Design review: a minibinder against a metal-sensitive transcriptional regulator

The binder covers two helices and their connecting loop at the C-terminal end of a metal-sensitive transcriptional regulator from Pseudomonadota. This surface is largely hydrophobic, with polar and charged groups interspersed.

Target sequence: MTDSSHSPAGCTACNDGTQPDDPTKDRQVVQPDKAALLNRLRRIEGQVGGIASMVRDDRYCVDILTQLSAVRSAIDAVSIQILNTHAQGCVRRAVQDNGGAESLDELMSVIRRMIR

Starting binder, 93 residues: SAAAARKAHHLRLQDHLKNLVLDLIREELPKRSPEVQKILREFKEVLENVNKGDPEDVKRALKDLAARFGAQGQPSWAILVKMFLMIHEAVNQ

Binder helix 1 runs past target residues A94, V95, A101, D105, M108, R112 and I115. Binder helix 4 covers the target helix from I80 to V95 and reaches across to L107, M108, I111 and I115. All structures and binding effects here are computed, not measured. Each mutant is made from, and compared with, the working design, meaning the best design up to that point.

1. Following the edit of E to Q at position 28, predicted binding is enhanced. Both side chains rest against target I115 from helix 1, and binder L13 gains a contact with target L104. A neutral amide may suit a hydrophobic neighbor better than a carboxylate does, though the gain could also come from the added contact. Q28 is carried forward.

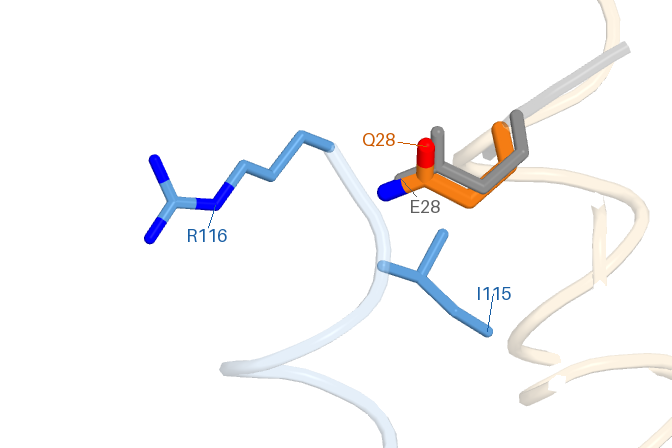
E to Q at position 28, with the old side chain in gray, the new one in orange, and target I115 and R116 in blue. In every panel, a dashed line is a polar contact in that particular model; the text goes by what most predictions agree on, which may be fewer bonds.

2. In simulations of the complex, the mutant with A to P at position 2 binds about as favorably as the working design. Neither residue holds a contact with the target, and proline is often tolerated at the start of a helix. Elsewhere, binder M86 loses touch with target Q88 at no evident cost. A2 stays.

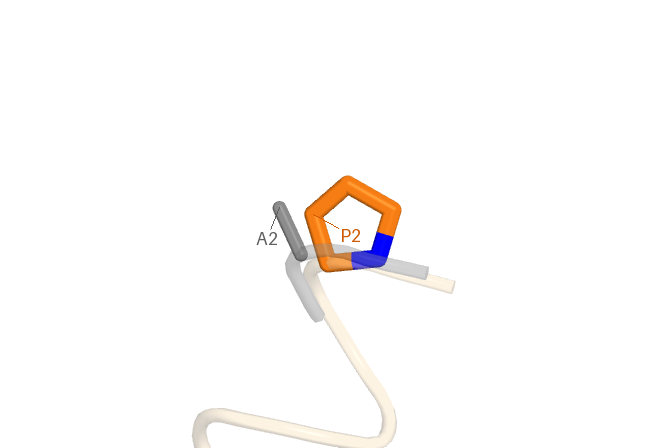
A to P at position 2, with no target residue near enough to draw.

3. With L to V at position 80, the prediction is that binding stays about the same. On helix 4, leucine touches target M108 and I111, while the shorter valine reaches only I111. Binder L17 now meets target M108, which may make up the difference. The working design keeps L80.

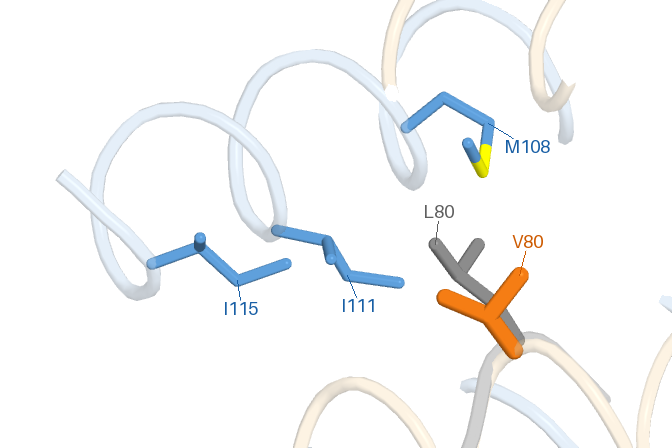
L to V at position 80, beside target M108, I111 and I115.

4. Following the edit of L to W at position 13, predicted binding is sharply reduced. The leucine, on helix 1, nestles among target A94, V95 and L104, whereas the mutant cannot be placed on the target with confidence. The likely reason is that a space suited to leucine cannot hold an indole ring. L13 stays.

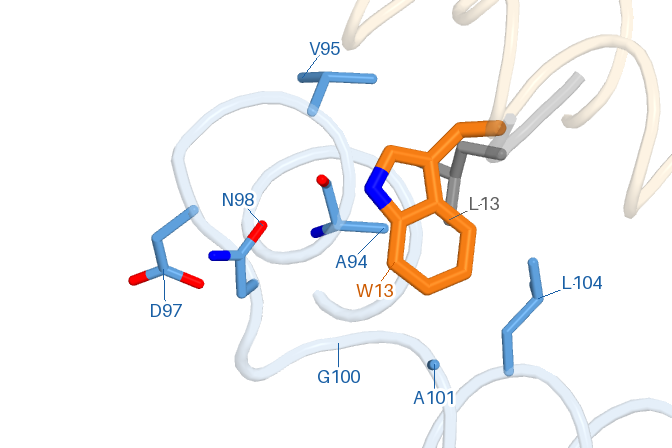
L to W at position 13, among target residues including A94, V95, A101 and L104.

5. In the modelled complex, the mutant with H to S at position 9 binds less favorably than the working design. Histidine hydrogen-bonds to the backbone of target A94 and D97 and lies against D97 and N98 in the target's loop. Serine offers only a hydrogen bond to N98, and seems too short to replace the ring's backbone bonds and packing. H9 is retained.

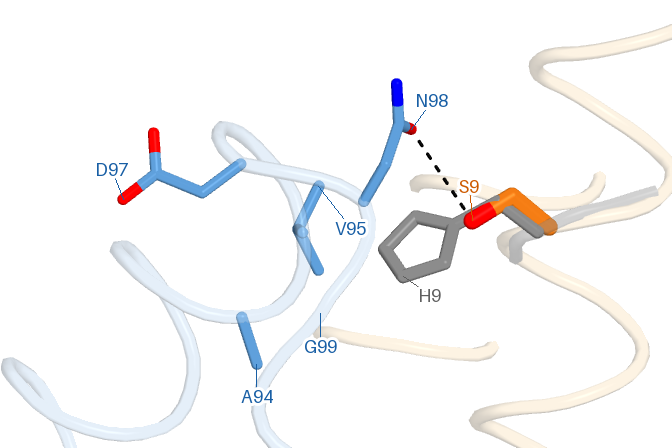
H to S at position 9, with target A94, V95, D97, N98 and G99.

6. With L to Y at position 29, the design is predicted to bind the target better. Neither side chain at this helix 1 position makes a lasting contact with the target, so the contacts do not explain the gain. Y29 joins Q28 in the working design.

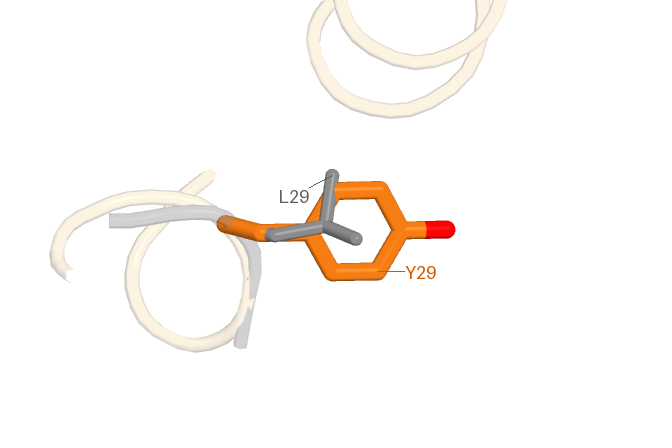
L to Y at position 29, with no target residue within drawing range.

7. Following the edit of I to K at position 79, computed binding is reduced. Isoleucine sits on helix 4 against target L83 and N84. The mutant adopts a different pose, in which lysine forms a salt bridge with target D105, hydrogen-bonds to the backbone of A101, and touches A101 and L104. The charge is probably unwelcome at the original site, and the new bonds do not appear to repay the move. I79 stays.

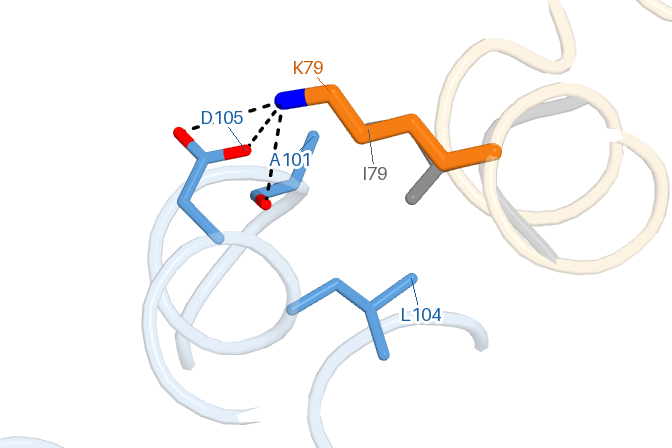
I to K at position 79, with the old binder laid onto the new pose near target A101, L104 and D105.

8. In simulations, the mutant with L to Y at position 13 binds far less favorably than the working design. As with tryptophan, no reliable pose emerges to replace leucine's fit against target A94, V95 and L104. The shared result suggests that large aromatic rings are too bulky here. The edit is dropped.

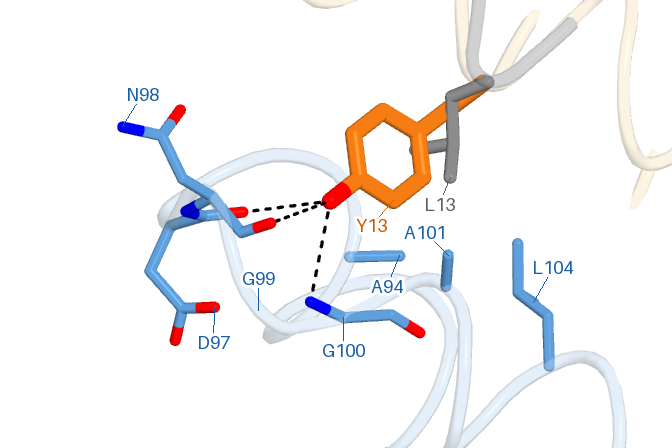
L to Y at position 13, with target A94, L104 and the stretch from D97 to A101.

9. With H to Y at position 16, the prediction is much worse binding. Histidine, on helix 1, touches target A101 and hydrogen-bonds to D105. Tyrosine keeps both interactions and also leans on D105, so the contacts alone do not account for the loss. Its greater length may make that hydrogen bond harder to accommodate. H16 stays.

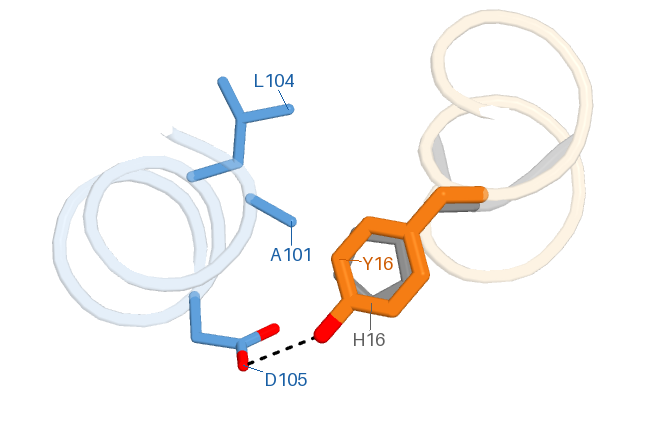
H to Y at position 16, facing target A101, L104 and D105.

10. Following the edit of I to T at position 79, predicted binding is greatly reduced. Threonine still touches target L83, but exchanges isoleucine's packing against N84 for a hydrogen bond. Taken with the lysine mutant, this suggests that the site needs hydrophobic bulk and that a polar bond is a poor substitute. I79 is kept.

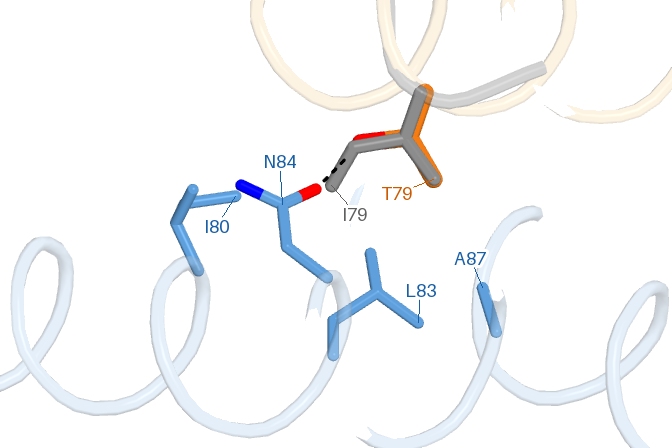
I to T at position 79, beside target I80, L83, N84 and A87.

11. In the modelled complex, the mutant with H to D at position 9 binds less favorably than the working design. The hydrogen bonds to the backbone of target A94 and D97 disappear, and aspartate only grazes N98. Like serine it is shorter than histidine, and its carboxylate cannot donate a hydrogen bond to a backbone carbonyl. Either feature could contribute to the loss. H9 stays.

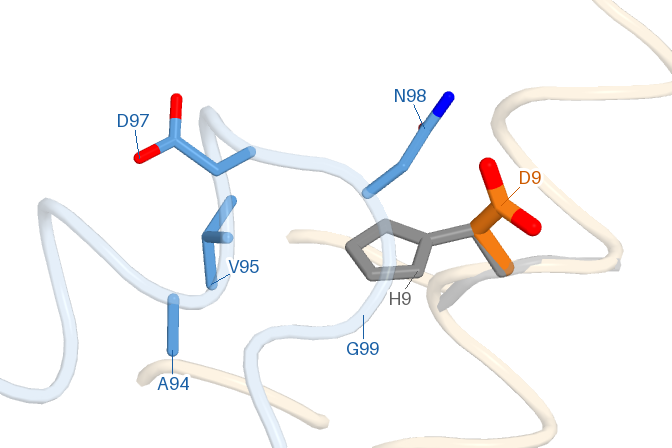
H to D at position 9, near target A94, V95, D97, N98 and G99.

12. With S to I at position 76, the design is expected to bind better. From helix 4, serine touches only target I115. Isoleucine keeps that contact and adds target I80, L83, I111 and M114, spanning both helices. It appears to fill a hydrophobic hollow that the small, polar serine leaves mostly empty. I76 is carried forward with Q28 and Y29.

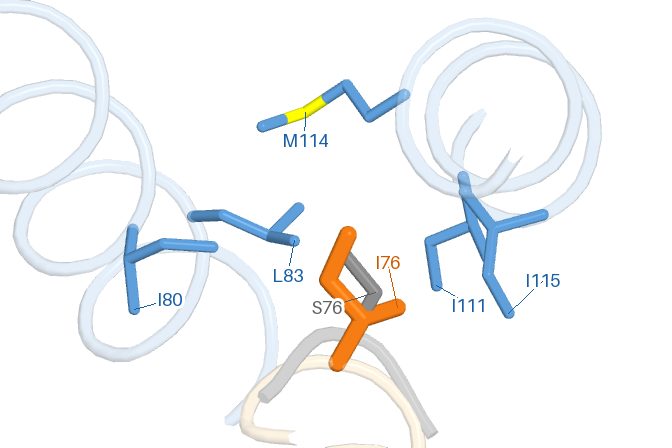
S to I at position 76, among target I80, L83, I111, M114 and I115.

13. Following the edit of R to E at position 32, predicted binding is essentially unaltered. Arginine reaches from a binder loop to hydrogen-bond with the backbone of target R116, while glutamate finds no stable partner on the target. The bond seems to add little, perhaps because R116 ends the chain and may be mobile. R32 stays.

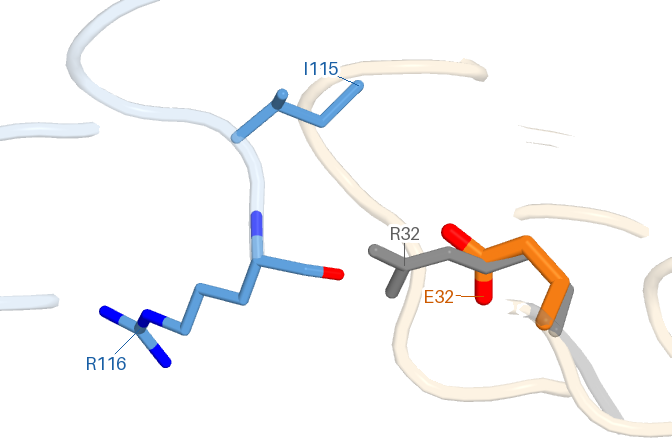
R to E at position 32, near target I115 and R116.

14. In simulations, the mutant with M to L at position 83 binds about as well as the working design. Both residues contact target A87 and V91 from helix 4, with leucine giving up target L107 and picking up Q88. Their similar size and hydrophobic character probably make the exchange an even one. M83 is retained.

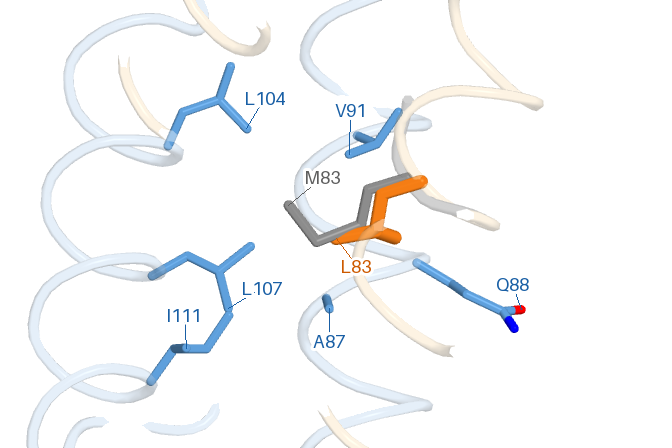
M to L at position 83, with target residues including A87, Q88, V91 and L107.

15. With R to Y at position 6, computed binding comes out about the same. Neither side chain engages the target consistently from this early part of helix 1, which may be why trading a charge for a ring matters little. R6 stays.

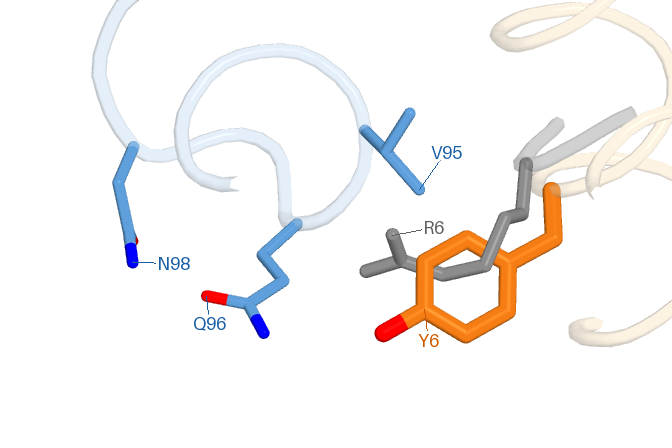
R to Y at position 6, with target V95, Q96 and N98.

16. Following the edit of A to E at position 3, predicted binding is about unchanged. The position lies near the binder's N-terminus, and neither residue settles against the target, so the added charge presumably has no partner there. A3 stays.

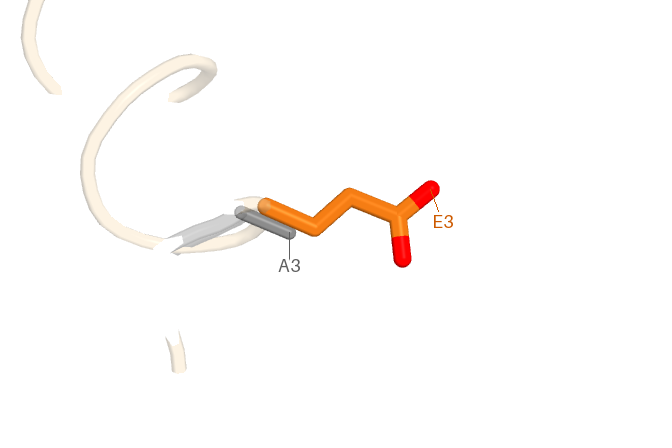
A to E at position 3, with no target residue close enough to show.

The best design overall carries E to Q at position 28, L to Y at position 29 and S to I at position 76. It is predicted to bind far better than the starting binder, and its interface is modelled with confidence.

Final binder: SAAAARKAHHLRLQDHLKNLVLDLIREQYPKRSPEVQKILREFKEVLENVNKGDPEDVKRALKDLAARFGAQGQPIWAILVKMFLMIHEAVNQ

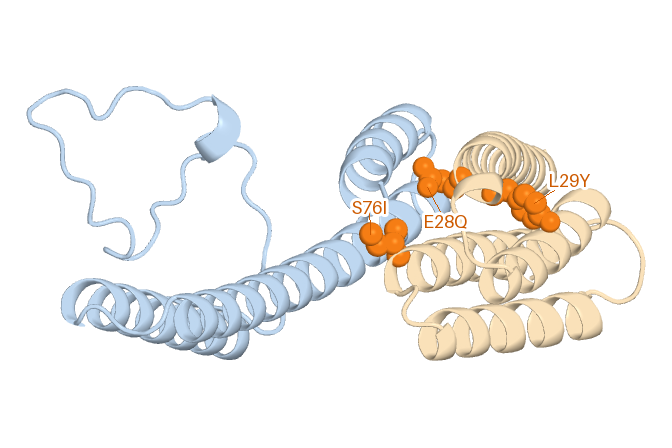
The whole final complex, with the target in pale blue, the binder in pale orange and the side chains that differ from the start as orange spheres.

Against this target, the predictions favor aliphatic side chains sized to fit its hydrophobic surface. On binder helix 4, that means isoleucine at 76 to bridge the target helices and isoleucine at 79. Position 80 accepts leucine or valine, and 83 accepts methionine or leucine. On binder helix 1, they favor leucine at 13, histidine at 9 to bond with the target backbone, and histidine at 16 opposite target D105. Glutamine is preferred to glutamate at 28, and tyrosine to leucine at 29, the latter for no clear reason.

Binder H10, L20, L24, P75, W77, M86, I87 and A90 also line the modelled interface, and binder E27 forms a salt bridge with target R112, but their preferences are untested. The edits tried at binder positions 2, 3, 6 and 32 make little difference. The predictions argue against large aromatics at 13, tyrosine at 16, short polar or acidic residues at 9, and polar or charged residues at 79, even where these offer a new hydrogen bond or salt bridge.